A binder for this site must meet acidic, basic and greasy side chains at close quarters, pairing the charges while covering the nonpolar surface. The target is a DUF5615 family PIN-like protein from Streptomyces, possibly a single domain of it, and the binder is a nanobody. Every structure and binding verdict here is predicted by computation, and none is measured.

Target sequence: MPKSFHKHKLLFDEGMPPRRWYPRLNEHFDVKHIAHDFNMAGADDADIYDFSCKQQRIIVTINRDDFMALVGTREDAGAISVPDGHNAARVDGKLTSLLMRKTPKFFEGRLISLGGAEAKE

Starting nanobody: QVQLVESGGGLVQAGGSLRLSCAASGFTVGKNMMHWYRQAPGKEREWVAAILRGSNRAHYADSVKGRFTISRDNAKNTVYLQMNSLKPEDTAVYYCNVWVSGSGSRMQDYWGQGTQVTVSS

Modelled complex:
């Protein structure tokens, strides 16, 4: 892999742990949490999606179904679903590895499951 | 049909204040997240502030935090941007924005035509 990589911008949804649990992600990428950084706890999924588009941020969620109907309906940065029940260190490593390998273009308009076939391409 | 009409811009000295208004029609301001953006000459459009649906909860870009306040008046179907302690770098055309369904079922971004704010030193 080239040493250069894109500086991805991420938006953790409310179900994700605080971003401090993901030190590798925070070292390499611009990570924000919808509740802790934007004070939007309890916001509708449509508002989170709209905000992510406005902020040009990839949504990161443990609740794939919440964004399935929204992603791709307009110009967006895409979304990544994370397996519920994996510890934060495992997610930190896997998600960092994925983002190091893929450009922002790869995610646009798509909902990508971490550890899924598209993530391994 | 969805319309947004900004007003209240003008010329003001540094340190001064202005209040912008965004009169909305074709949708209910209180039921939607509303945004302010700005665009300075030769620069990309920059997000400034948002106010969440159904509440007074708001979020701001770092460059305006503590100086600008977004609010709404649901009875007038209007959103405001109170701008205090204005600086020359706040000079821009200011736009109101919403992502809603108009008369159709399709969600779209709607923008007003903008109002010019010029801050002289």
């Amino acid at each position: 892999m080239p040493k250069s990589f894109h500086k991805h911008k991420l938006l953790f949804d409310e179900g994700m742990p605080p971003r401090r649990w993901y030190p590798r992600l925070n070292e390499h990428f611009d990570v924000k949490h919808i509740a802790h950084d934007f004070n939007m706890a309890g916001a509708d999924d449509a508002d989170i999606y709209d905000f992510s588009c406005k902020q040009q941020r990839i949504i990161v969620t443990i609740n794939r179904d919440d964004f399935m109907a929204l992603v791709g309906t307009r110009e967006d940065a895409g979304a990544i679903s994370v397996p519920d029940g994996h510890n934060a260190a495992r997610v930190d490593g896997k998600l960092t590895s994925l983002l190091m390998r893929k450009t922002p273009k790869f995610f646009e308009g798509r909902l990508i499951s971490l550890g899924g076939a598209e993530a391994k391409e | 049909q969805v319309q947004l009409v900004e007003s209240g811009g003008g010329l003001v000295q540094a340190g001064g204040s202005l209040r912008l208004s965004c009169a909305a029609s074709g949708f209910t301001v209180g039921k939607n997240m509303m945004h302010w953006y700005r665009q300075a000459p030769g620069k990309e459009r920059e997000w400034v502030a948002a106010i969440l649906r159904g509440s007074n909860r708001a979020h701001y870009a770092d460059s305006v935090k503590g100086r600008f306040t977004i609010s709404r008046d649901n009875a007038k179907n209007t959103v405001y941007l109170q701008m205090n302690s204005l600086k020359p770098e706040d000079t821009a055309v200011y736009y109101c924005n919403v992502w809603v369904s108009g008369s159709g079922s399709r969600m779209q971004d709607y923008w007003g035509q903008g109002t010019q704010v010029t801050v002289s030193s």

Numbering runs sequentially along each chain, without an antibody scheme. The target offers Asp47, Tyr49, Asp50, Phe51 and Lys54 on a helix, and Phe38, Asn39, Met40, Ala43, Asp44 and Arg74 on loops. Each step makes substitutions in the parent, the best nanobody so far, and is judged against it.

Problem: What happens when Arg57 goes to Gly and His59 to Met, both in CDR2?

Solution: The pair is predicted to be beneficial and becomes the parent. Gly57 gives up arginine's hydrogen bonds to target Asn39 and Ala41. Where histidine touched target Phe38, Met59 also reaches Met40 and Phe51. Wider nonpolar contact may outweigh the lost bonds, though neither substitution is tested alone.

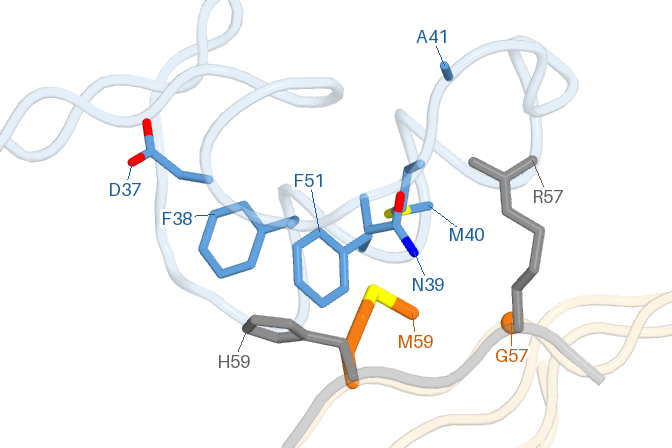
Arg57 to Gly and His59 to Met near target Phe38, Asn39, Met40 and Phe51, with old side chains gray, new ones orange and target residues blue. Dashes in these pictures mark polar contacts in a single prediction; some don't hold up in repeat predictions, and the text doesn't count them.

Problem: How does Met33 to Phe in CDR1 fare alongside Arg106 to Tyr in CDR3?

Solution: The variant is far inferior by the score. Phe33 keeps methionine's contacts with target Met40, Asp47 and Phe51 and adds Asp50, but the pose shifts, perhaps to fit the rigid ring. Position 106 has no lasting contact either way.

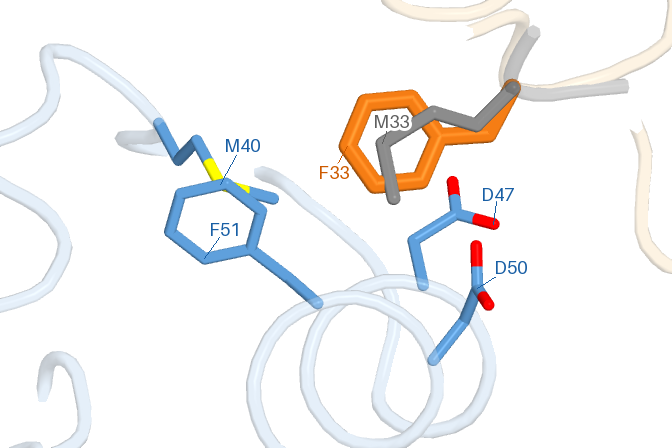
Met33 to Phe beside target Met40, Asp47, Asp50 and Phe51.

Problem: What follows from His35 to Tyr in CDR1 with Arg53 to Phe in CDR2?

Solution: This is predicted to be severely damaging, and no reliable pose emerges. In the parent, His35 hydrogen-bonds to target Asp50 and rests against Lys54, while Arg53 forms salt bridges with Asp44 and Asp47. Phenylalanine cannot pair with those acids.

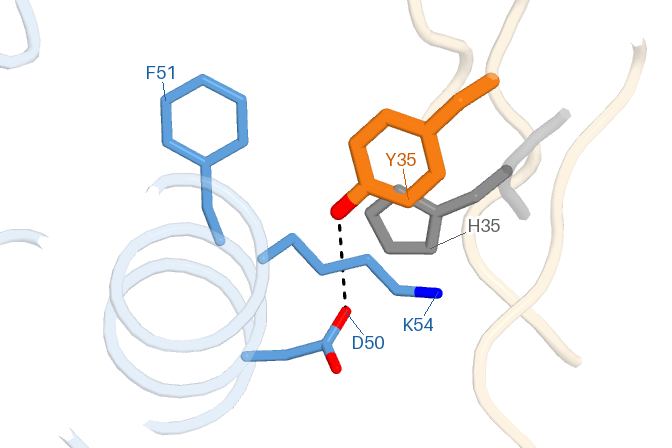
His35 to Tyr near target Asp50, Phe51 and Lys54.

Problem: What do Leu52 to Phe in CDR2 and Asn97 to Ser in CDR3 do?

Solution: They are predicted to destabilize the complex greatly. Phe52 adds target Ala43 to leucine's Met40 contact, but the shorter Ser97 only grazes target Lys54, which asparagine hydrogen-bonded. Binder Arg53 also loses its bridge to target Asp44. New contacts from binder His35, Tyr37 and Trp47 apparently do not compensate.

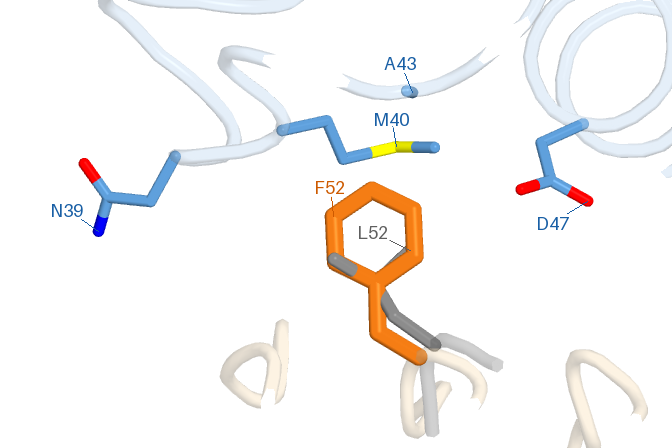
Leu52 to Phe near target Met40 and Ala43.

Problem: What is the effect of Met33 to Trp with Asp109 to Glu in CDR3?

Solution: The pair is predicted to be highly deleterious, leaving the placement uncertain. The parent's Asp109 bridges target Lys54 and Arg74. Glutamate keeps the charge, so its extra length, or tryptophan's bulk in methionine's niche, may be responsible.

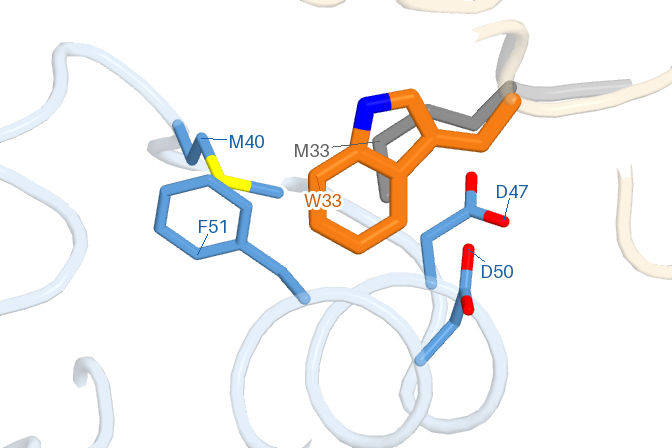
Met33 to Trp, overlaid on the parent's pose, with target Met40, Asp47, Asp50 and Phe51.

Problem: What if Arg53 becomes Ser and Asp109 becomes Ile?

Solution: Severe damage is predicted, with no dependable docking. Neither replacement is charged, so the parent's salt bridges to both the acidic and the basic target residues become impossible.

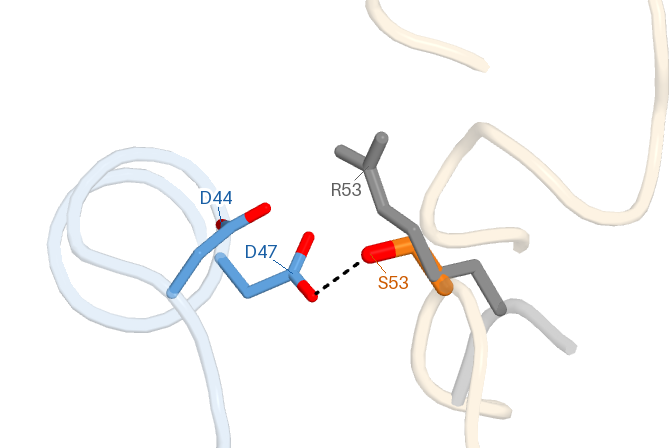
Arg53 to Ser near target Asp44 and Asp47.

Problem: How do Met59 to Tyr and Asp109 to Tyr perform?

Solution: By the score they are far inferior, and the pose is unresolved. Tyr109 would remove a like charge near target Asp50, but also the bridges to Lys54 and Arg74. Tyr59 may also fit poorly where flexible methionine lay.

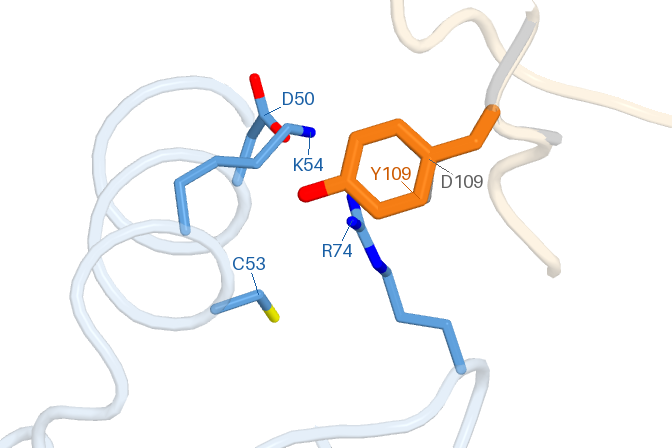
Asp109 to Tyr, overlaid on the parent's pose, with target Asp50, Lys54 and Arg74.

Problem: What comes of His35 to Tyr with Arg53 to Tyr?

Solution: These are predicted to be strongly deleterious. Tyr35 retains the hydrogen bond to target Asp50 and also touches Phe51. Tyr53 hydrogen-bonds to target Asp44 and Asp47, and a neutral hydroxyl is plausibly a poor replacement for arginine's charge.

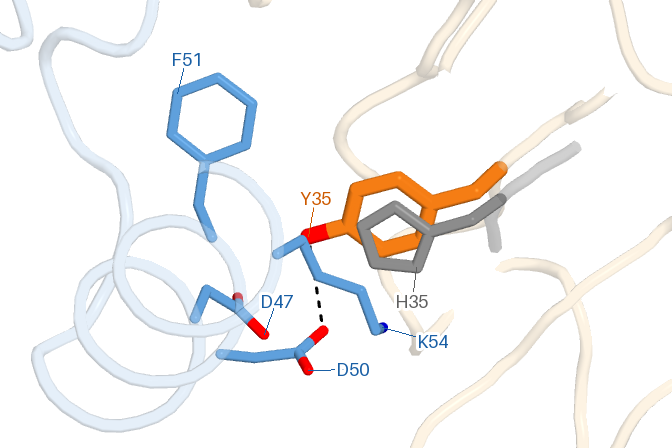
His35 to Tyr among target Asp47, Asp50, Phe51 and Lys54.

Problem: Within CDR2, what do Gly54 to Arg and Met59 to His bring?

Solution: A large destabilization of the complex is predicted. His59 hydrogen-bonds to the backbone of target Phe38 and touches Asn39 and Met40, but loses Phe51. Position 54 holds no steady contact before or after. The contacts leave so large a drop unexplained, although the loop may need glycine's flexibility.

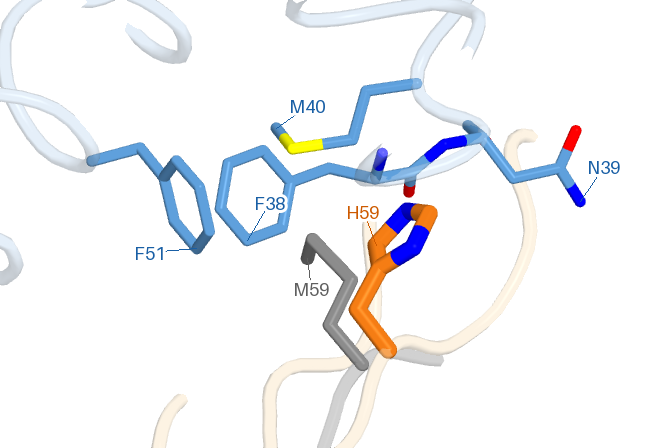
Met59 to His near target Phe38, Asn39, Met40 and Phe51.

Problem: Where do Arg53 to Leu and Arg106 to Lys lead?

Solution: The combination is predicted to be very damaging and yields no trustworthy pose. Arg106 has no stable target partner and lysine preserves its charge, so suspicion falls on leucine, which cannot bridge target Asp44 and Asp47.

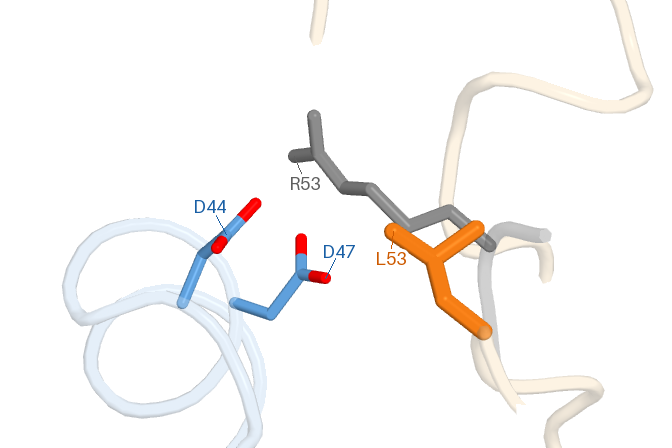
Arg53 to Leu, overlaid on the parent's pose, with target Asp44 and Asp47.

Problem: What results from His35 to Asp and Leu52 to His?

Solution: The result is far inferior by the score, with no settled arrangement. Asp35 would put a negative charge by target Asp50, histidine's hydrogen-bond partner, and His52 would set a polar ring against target Met40. Either could be costly.

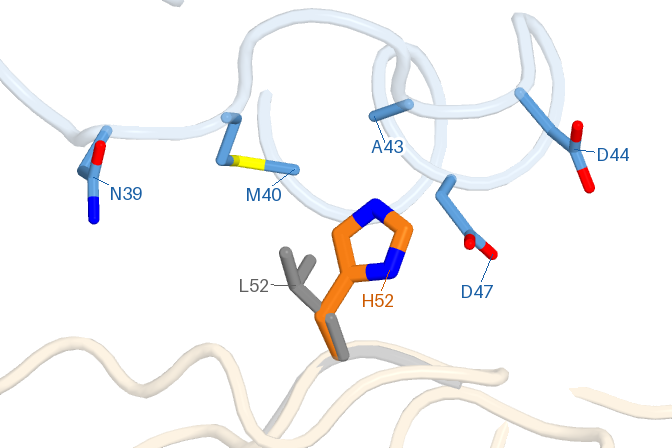
Leu52 to His, overlaid on the parent's pose, near target Met40 and Ala43.

Problem: How does the complex respond to Leu52 to Ser with Trp99 to Phe in CDR3?

Solution: It is predicted to be greatly destabilized. Ser52 leaves target Met40 and merely brushes Asp47. Tryptophan covered target Ala46, Tyr49, Asp50 and Arg74, whereas Phe99 keeps only Arg74. Binder Met33 loses target Phe51 and binder Arg53 its Asp44 bridge, suggesting a wider loosening.

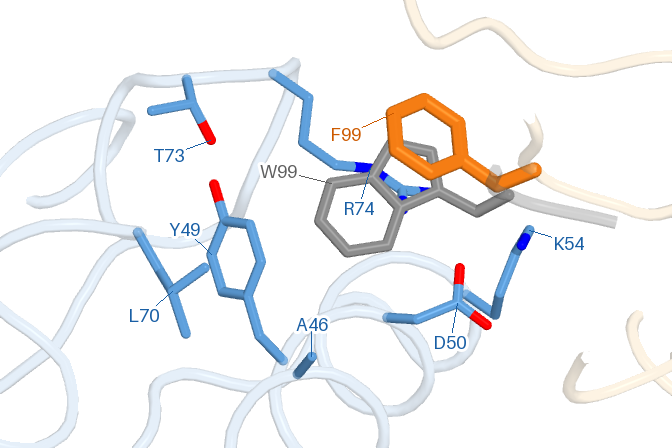
Trp99 to Phe near target Ala46, Tyr49, Asp50 and Arg74.

Problem: What happens with Leu52 to Gly and Asn97 to Gly?

Solution: A heavily deleterious effect is predicted. Without side chains, these positions lose the nonpolar contact with target Met40 and the hydrogen bond to target Lys54.

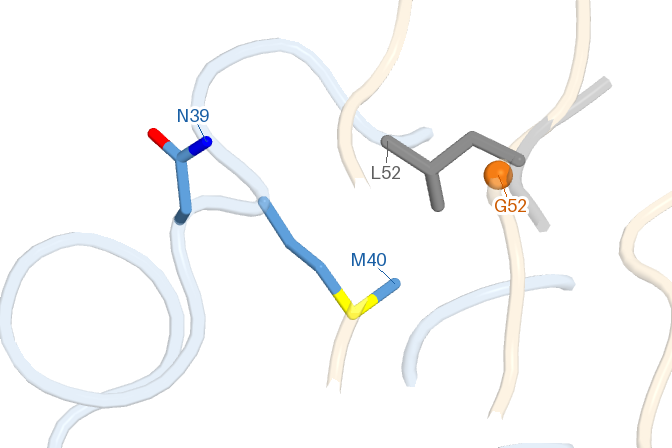
Leu52 to Gly near target Asn39 and Met40.

Problem: How do Asn97 to Gln and Trp99 to Phe fare?

Solution: They rank far inferior by the score, and the nanobody cannot be placed reliably. Glutamine keeps the amide but may be too long for the bond to target Lys54, while phenylalanine offers less surface to target Tyr49 and Asp50.

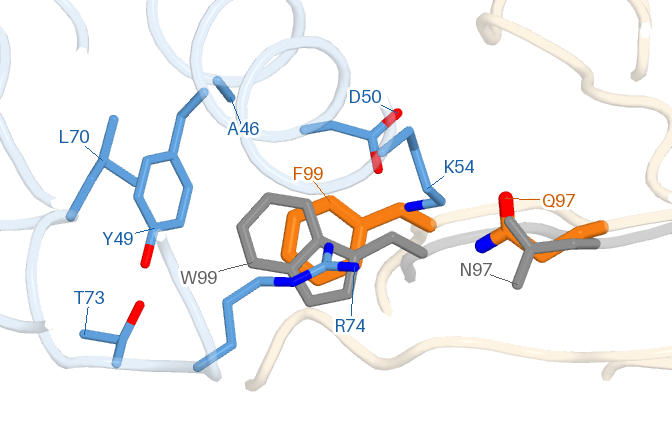
Asn97 to Gln and Trp99 to Phe near target Tyr49, Asp50, Lys54 and Arg74.

Problem: What is the effect of Leu52 to Ile and Met59 to Glu?

Solution: The pair is predicted to be advantageous and becomes the new parent. Ile52 keeps target Met40 and adds Ala43. Glu59 gives up target Met40 and Phe51, but retains Phe38 and hydrogen-bonds to the Asn39 backbone. Binder Ala58 gains a backbone-to-backbone hydrogen bond with that same Asn39. The pair may seat CDR2 better against the target loop, though the credit cannot be divided.

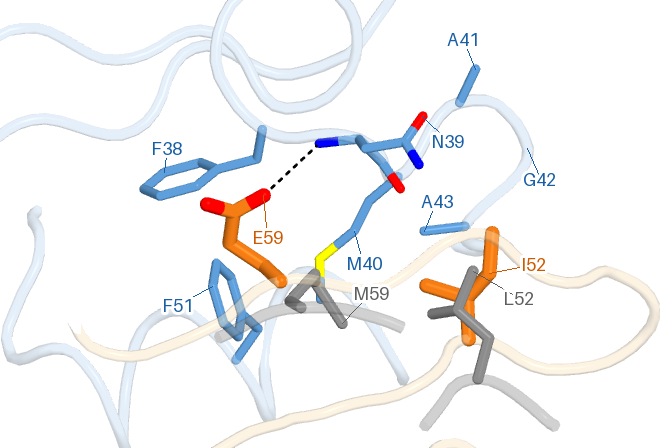
Leu52 to Ile and Met59 to Glu along target Phe38, Asn39, Met40 and Ala43.

Problem: What do Asn97 to Asp and Trp99 to Glu produce?

Solution: They are predicted to destabilize the complex sharply. Asp97 turns the hydrogen bond with target Lys54 into a salt bridge, and Glu99 bridges target Arg74. However, Glu99 loses tryptophan's contact with target Tyr49 and brings a like charge near Asp50, which probably outweighs the new pairings.

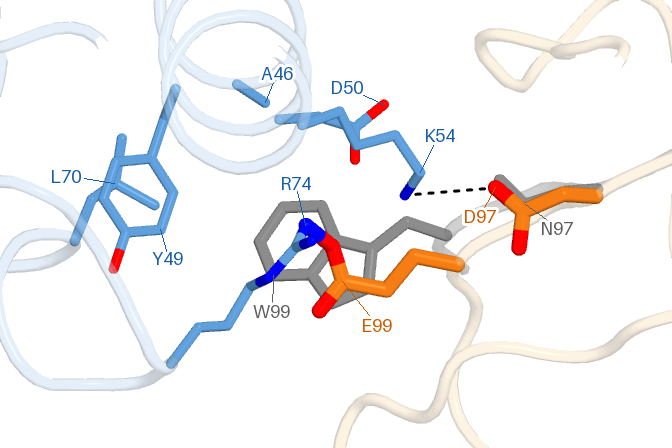
Asn97 to Asp and Trp99 to Glu near target Tyr49, Asp50, Lys54 and Arg74.

Problem: What follows from Met33 to Asn with Ala58 to Lys in CDR2?

Solution: This is predicted to be severely damaging, with no credible pose. Short, polar asparagine seems ill suited to methionine's place against target Met40 and Phe51. Lysine could still make alanine's backbone bond to target Asn39, but might disturb the fit there.

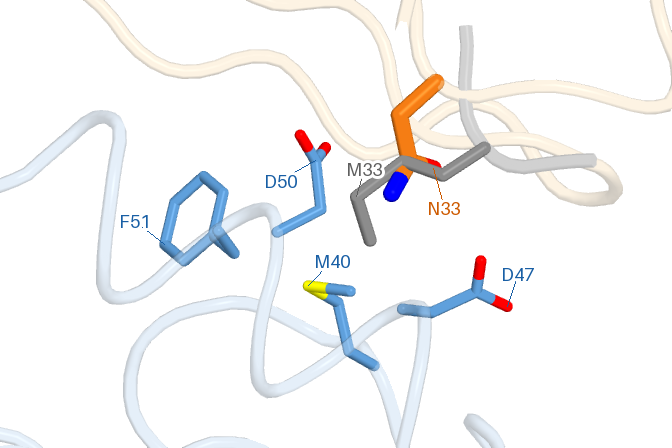
Met33 to Asn near target Met40, Asp47, Asp50 and Phe51.

The best design overall carries Leu52 to Ile, Arg57 to Gly and His59 to Glu. It is far superior to the start by the score, and its interface is predicted with confidence.

Final nanobody: QVQLVESGGGLVQAGGSLRLSCAASGFTVGKNMMHWYRQAPGKEREWVAAIIRGSNGAEYADSVKGRFTISRDNAKNTVYLQMNSLKPEDTAVYYCNVWVSGSGSRMQDYWGQGTQVTVSS

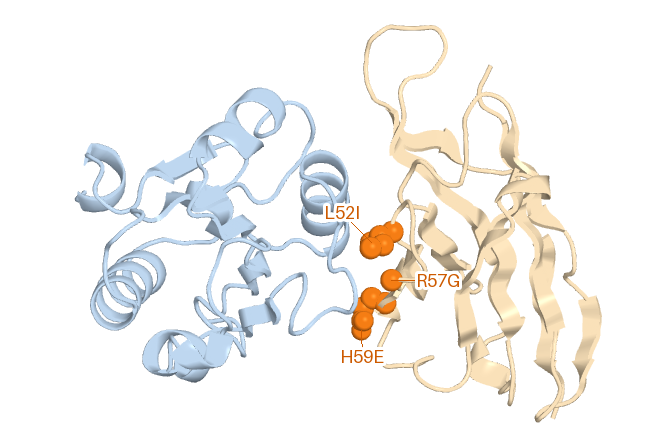
The whole final complex, with the target pale blue, the binder pale orange and side chains that differ from the start as orange spheres.

Because substitutions come in pairs, the preferences of single positions are inferences. The predictions favor matched charges: binder Arg53 facing target Asp44 and Asp47, and binder Asp109 between target Lys54 and Arg74. They favor compact hydrogen-bonding groups, His35 and Asn97, for target Asp50 and Lys54, and the broad ring of Trp99 over target Tyr49. Framework Tyr37 and Trp47 lie against the target helix but are never varied.

Near target Met40, the predictions favor aliphatic side chains, with Met at binder position 33 and Ile or Leu at 52. Position 59 accepts Met or Glu against target Phe38, and in the best design Glu59 and Ala58 hydrogen-bond to the target Asn39 backbone. Designs fare much worse when they remove the charge at binder 53 or 109, shrink Trp99, put aromatic or polar residues at 33 or 52, or add an acid beside target Asp50.